Engineer: The target is an addiction module antidote protein of the HigA family, from Betaproteobacteria. Its site spans several helices and neighbouring loops, and our design is a 65-residue minibinder.

Target: MSAAAPSSPGRLVVPPLRPGRSPLRRAPAGIPVRAPWHPGRFLSRNYLEPLGLSQSEAARALGMSRRRLHEIVHGQRAMTPDTAIRCALLFGTDAAFWLALQSAWDSFHAWKALRATPHATLPRGAH

Starting binder: MSREELRRRLEAMGSSANSPFANVIRGQLRGMGYSPEIIEAMVDHLRRIVAENLEPIFERLAARM

Analyst: The binder's first helix lies against target L51, its second against target W37, F42 and N46, and its third along target L89 to F97, reaching target R60 and A61. Every effect described rests on a prediction model's assessment of the interface, so structures and outcomes alike are computed, not measured.

Engineer: In the binder's second helix, V24 rests against target W37, F42 and N46. What does V24K do?

Analyst: It ranks far higher and becomes the running best. The lysine hydrogen-bonds to the backbone of target R45, while binder M32, M42 and L46 gain contacts with aromatic target residues. A long, flexible donor probably reaches a carbonyl that valine cannot use.

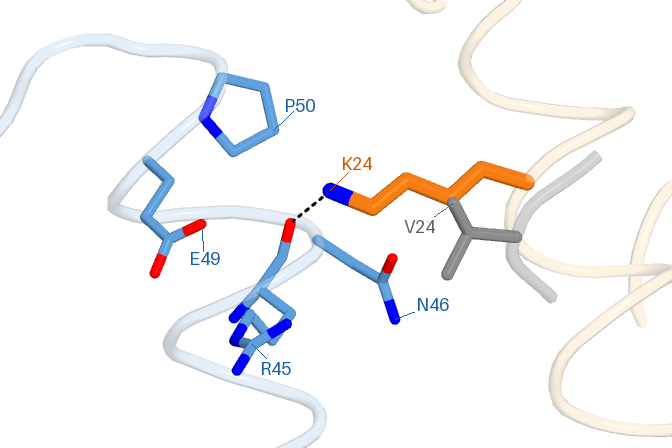
V24K near target R45, N46, E49 and P50, with the old side chain overlaid in gray, the new one orange and the target blue. Only one of the repeated predictions is pictured each time, with dashes for its possible hydrogen bonds; some don't hold up in repeat predictions, and the text doesn't count them.

Engineer: And I57M, in the third helix, where isoleucine touches target F91 and G92?

Analyst: Predicted binding is reduced. Methionine keeps target F91 but loses G92, suggesting that the stiffer, branched isoleucine fits this spot better.

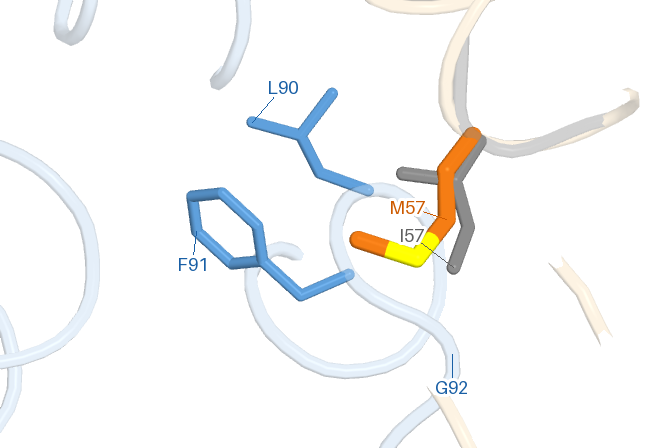
I57M beside target L90, F91 and G92.

Engineer: Further along that helix, binder R60 lies against target L89 and hydrogen-bonds to its backbone. How does R60Y fare?

Analyst: It ranks far below the running best. The binder cannot be placed reliably, so any reason is tentative, but a rigid ring may be unable to reproduce arginine's backbone bond.

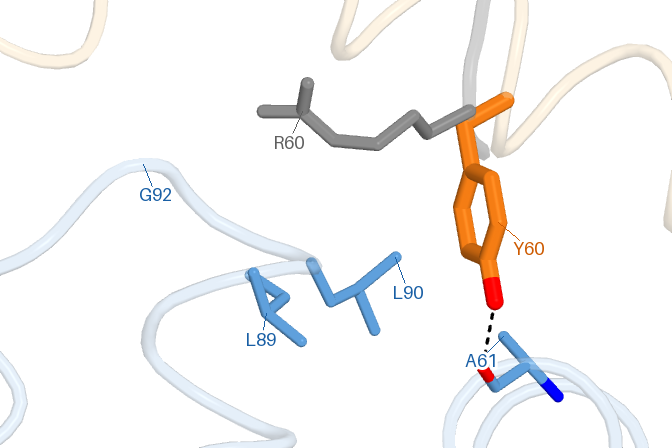
R60Y with target A61, L89, L90 and G92.

Engineer: F21L+L46Y changes two helices. Binder F21, in the second, touches target N46, and binder L46, in the third, touches target F42 and F97.

Analyst: Predicted binding is sharply reduced, and no dependable arrangement emerges. Tyrosine might crowd the target's rings, or the binder might miss its own ring at position 21. The pair leaves both possibilities open.

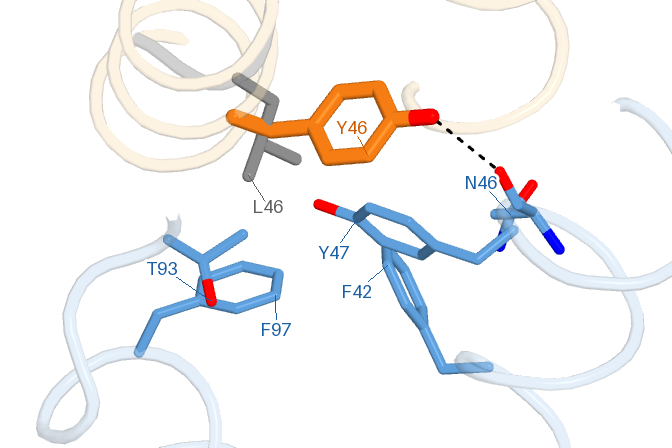
L46Y among target F42, N46, Y47, T93 and F97.

Engineer: What about F21L+L46R, which alters those same contacts?

Analyst: This variant also ranks far lower, with its placement uncertain. Burying a charge between phenylalanines could be costly, but both pairs include F21L, so binder position 46 cannot take the blame alone.

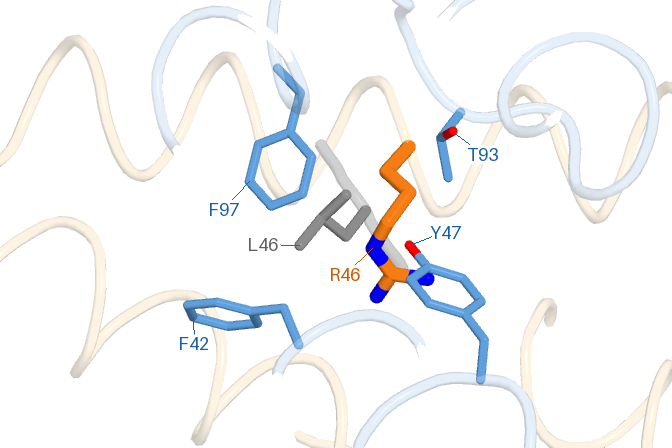
L46R among target F42, Y47, T93 and F97.

Engineer: Y34M replaces a binder loop residue that only grazes target L101 and A104. What happens?

Analyst: Predicted binding is greatly reduced, and the modelled complex is unreliable. Such faint contacts don't explain it. The tyrosine may help organize the turn between the binder's second and third helices.

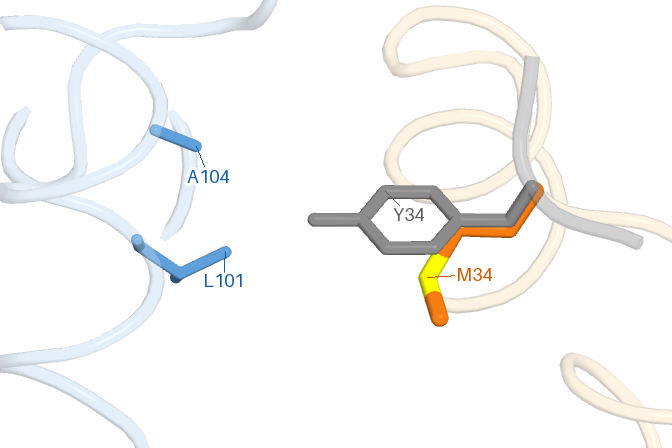
Y34M, superimposed on the earlier pose, near target L101 and A104.

Engineer: Consider R9H+R64L. In the first helix, binder R9 hydrogen-bonds to the backbone of target P50 and touches L51. Binder R64, ending the third helix, meets target A61.

Analyst: The pair ranks much lower and yields no trustworthy contacts. Histidine may be too short for the backbone bond, though the leucine could also contribute.

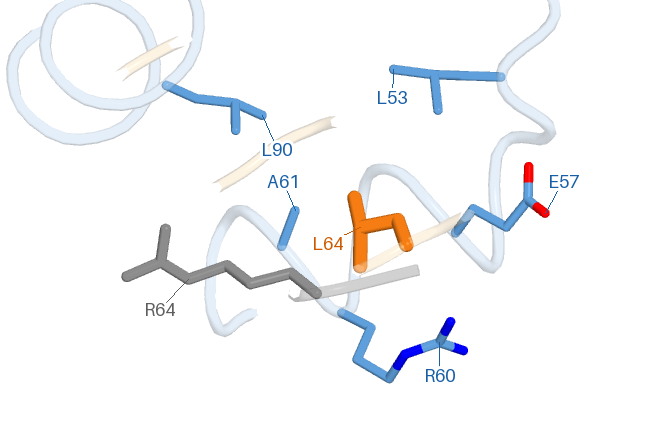
R64L near target L53, E57, R60, A61 and L90.

Engineer: How does R60H compare, given that arginine's packing and backbone bond at target L89?

Analyst: It ranks lower than the running best. Histidine preserves the hydrogen bond but loses the packing, so a long aliphatic stem probably matters alongside the donor.

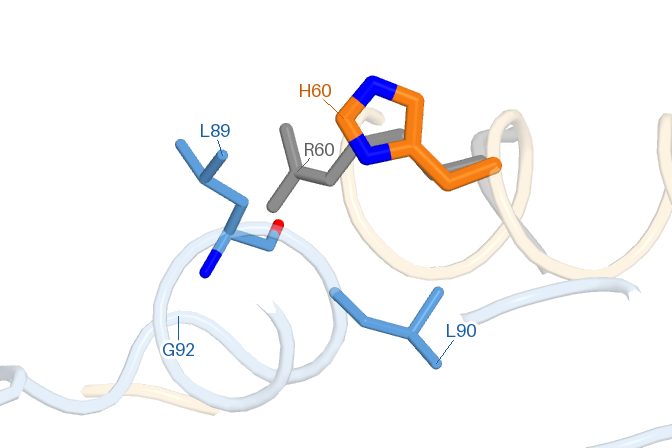
R60H beside target L89, L90 and G92.

Engineer: R60K+R64A replaces both the binder arginine at target L89 and the one at target A61. What is the result?

Analyst: Predicted binding is greatly improved, and both substitutions join V24K in the running best. Lysine keeps the bond to target L89 and lies against L90. Alanine nestles against target R60 and A61, with its backbone hydrogen-bonded to that arginine. A small side chain may let the helix end settle closer, although neither substitution is tested alone.

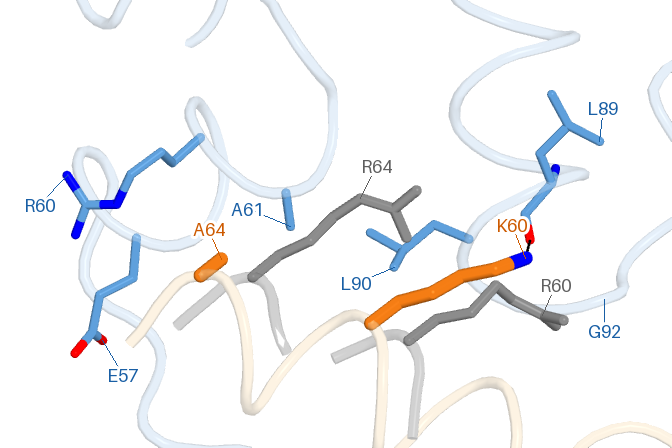
R60K+R64A with target E57, R60, A61, L89 and L90.

Engineer: In M32E+I57Y, the second-helix methionine starts out against target P36 and W37, and the isoleucine against target F91.

Analyst: That variant ranks far lower, without a credible bound position. A carboxylate may be poorly suited to the proline and tryptophan surface, or tyrosine may be too bulky beside target F91.

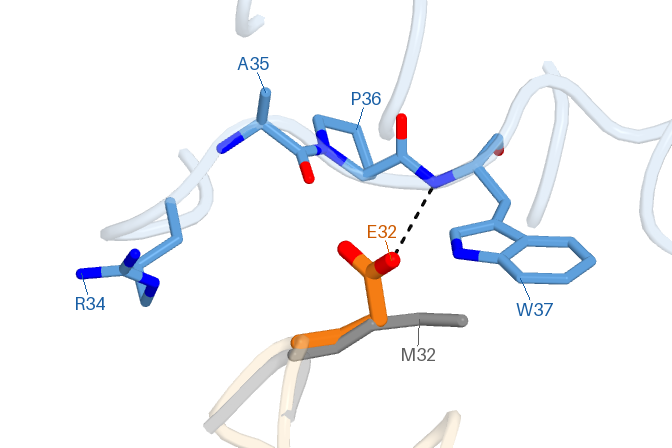
M32E near target R34, A35, P36 and W37.

Engineer: And I25L+M32W, both in the second helix? Binder I25 touches target F42 and N46, while the methionine covers target P36 and W37.

Analyst: There is a large reduction in predicted binding. Leucine retains only target F42, and tryptophan reaches target W37, F42 and L101, but binder L6, M42 and L46 lose contacts. The large ring may make room for itself at the expense of packing elsewhere, with the leucine's share unknown.

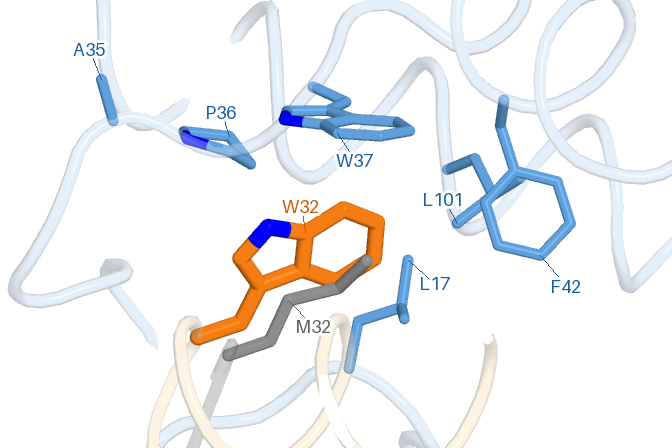
M32W among target P36, W37, F42 and L101.

Engineer: K24E+I25L changes the lysine bonded to the backbone of target R45, plus the isoleucine on target F42 and N46. Where does it rank?

Analyst: Far lower. The binder adopts a different pose, with glutamate making no lasting contact and leucine moving to target A96 and F97. A carboxylate cannot donate a hydrogen bond to a carbonyl, so the pair plausibly removes an anchor.

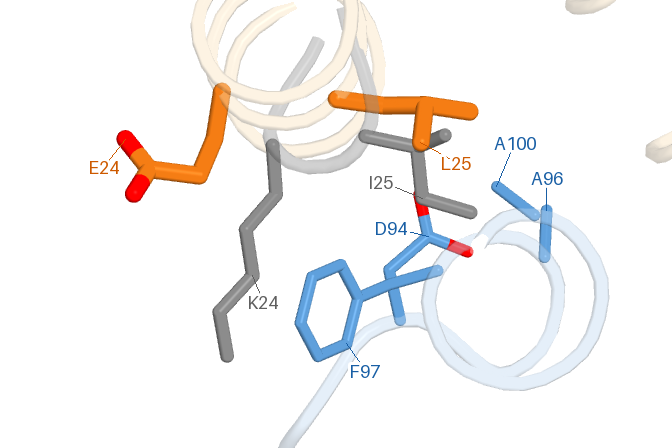
K24E+I25L, with the old binder overlaid on the new pose, near target D94, A96, F97 and A100.

Engineer: What about A64K+M65V at the binder's tail? The alanine sits on target R60 and A61 with a backbone bond, and the methionine just brushes target E57 and R60.

Analyst: Predicted binding is strongly reduced. Lysine keeps the backbone bond and target A61 but stops packing against target R60, while valine meets target L53 and E57. Binder M1, L6 and L61 lose contacts with target L51 or L53, so the altered tail may disturb that hydrophobic patch.

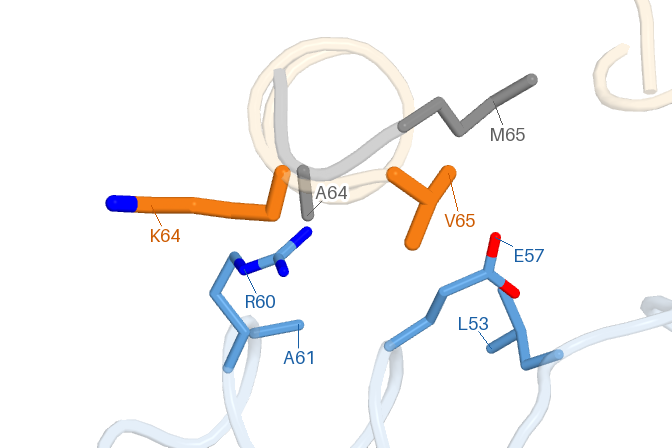
A64K+M65V, with the old binder overlaid on the new pose, near target L53, E57, R60 and A61.

Engineer: I25Q puts an amide where isoleucine meets target F42 and N46. How does it do?

Analyst: It ranks lower. Glutamine hydrogen-bonds to target N46 but gives up F42, and binder K24 loses its bond to target R45. The new polar contact apparently fails to repay those losses.

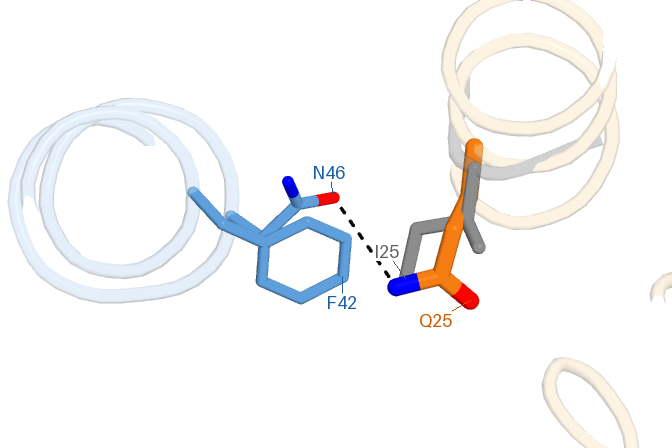
I25Q beside target F42 and N46.

Engineer: Take F21W+I49A. Binder F21 now touches target N46 and Y47, and binder I49, in the third helix, lies over target G92 and T93.

Analyst: Predicted binding is improved, making this the running best. Tryptophan contacts target Y47 and P50 and hydrogen-bonds to the backbone of N46. Alanine keeps the loop contacts, and binder H45 gains a bond to the backbone of target D94. The indole offers both surface and a donor, while alanine may allow a closer approach, so either could be responsible.

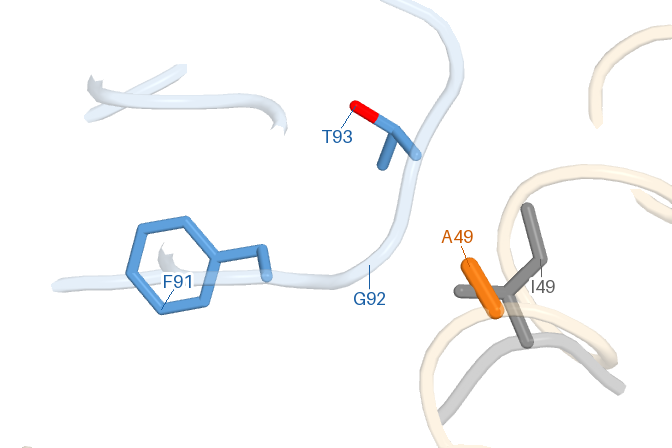
I49A against target F91, G92 and T93.

Engineer: I25L+I57F replaces the isoleucine on target F42 and N46 and the one on target F91. What follows?

Analyst: The variant ranks lower. Leucine keeps the same partners, and phenylalanine adds target L51 and L90, while binder M32 loses target P36. These contacts don't clearly explain the decline, though isoleucine's shape may fit better at one or both positions.

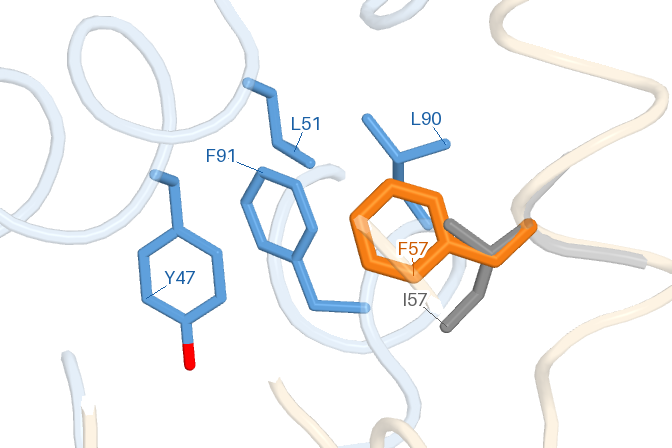
I57F, with the old binder overlaid on the new pose, among target Y47, L51, L90 and F91.

Engineer: And A17G+M32Q? Binder A17 is in a loop with no stable target partner, and the methionine rests on target P36 and W37.

Analyst: Predicted binding is essentially unchanged, so neither is carried forward. Glycine likewise finds no partner. Glutamine keeps both contacts and adds a bond to the backbone of target W37, which may merely offset the cost of removing water from its amide.

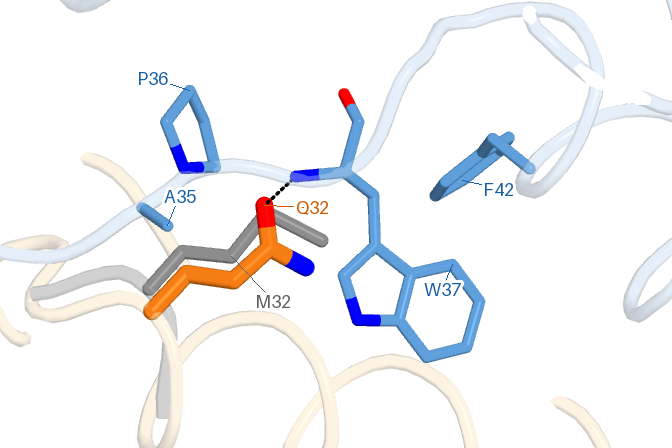
M32Q near target A35, P36, W37 and F42.

Engineer: What does M32V alone do at that contact with target P36 and W37?

Analyst: It ranks about level with the running best, which stays in place. Valine touches only target P36, suggesting that contact with W37 from this position is dispensable.

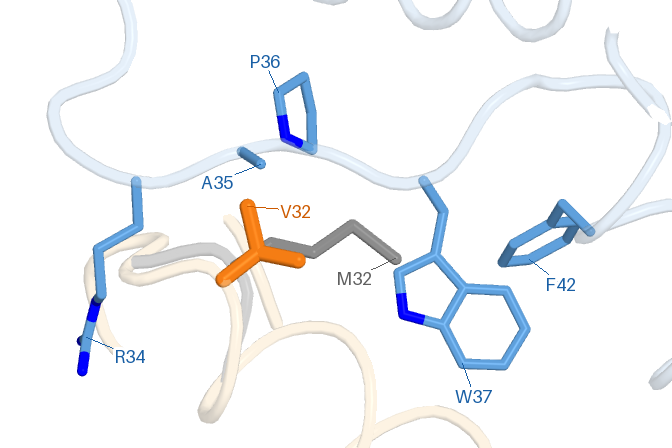
M32V near target R34, A35, P36, W37 and F42.

Engineer: Which design is best overall?

Analyst: The one carrying F21W+V24K+I49A+R60K+R64A, which ranks far higher than the start and has a confidently predicted interface.

Its sequence: MSREELRRRLEAMGSSANSPWANKIRGQLRGMGYSPEIIEAMVDHLRRAVAENLEPIFEKLAAAM

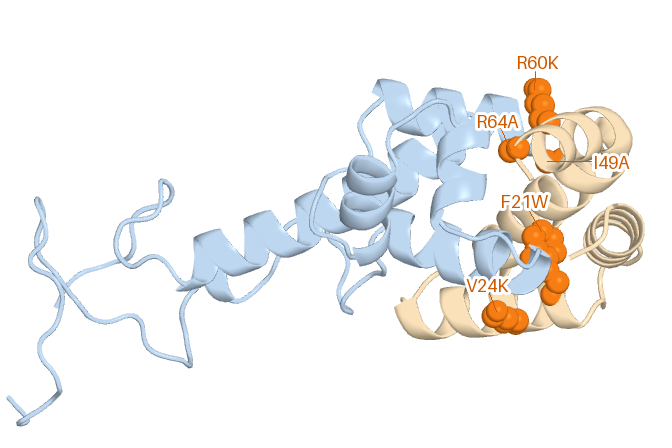
The whole final complex, with the target pale blue, the binder pale orange and the side chains that differ from the start as orange spheres.

Engineer: So what does this target want from a binder?

Analyst: The predictions favor hydrophobic packing bordered by donors that reach the target's backbone. Binder R9, W21, K24 and K60 bond to target P50, N46, R45 and L89 respectively, and the lysine at 24 is the only gain isolated by a single substitution. For packing, the first helix covers target L51, binder I25 and L46 meet target F42, and binder I57 meets target F91. Medium-sized aliphatic side chains appear to suit those spots. Alanines at binder 49 and 64 are favored too, though each arrives paired with another substitution.

On the binder, the predictions argue for keeping Y34 and avoiding rings at 60, glutamine at 25 and methionine at 57. Position 32 tolerates valine or glutamine. Less certainly, because the evidence comes from pairs, they disfavor glutamate at 24 or 32, leucine at 21 or 25, arginine at 46, and large aromatics at 32, 46 or 57.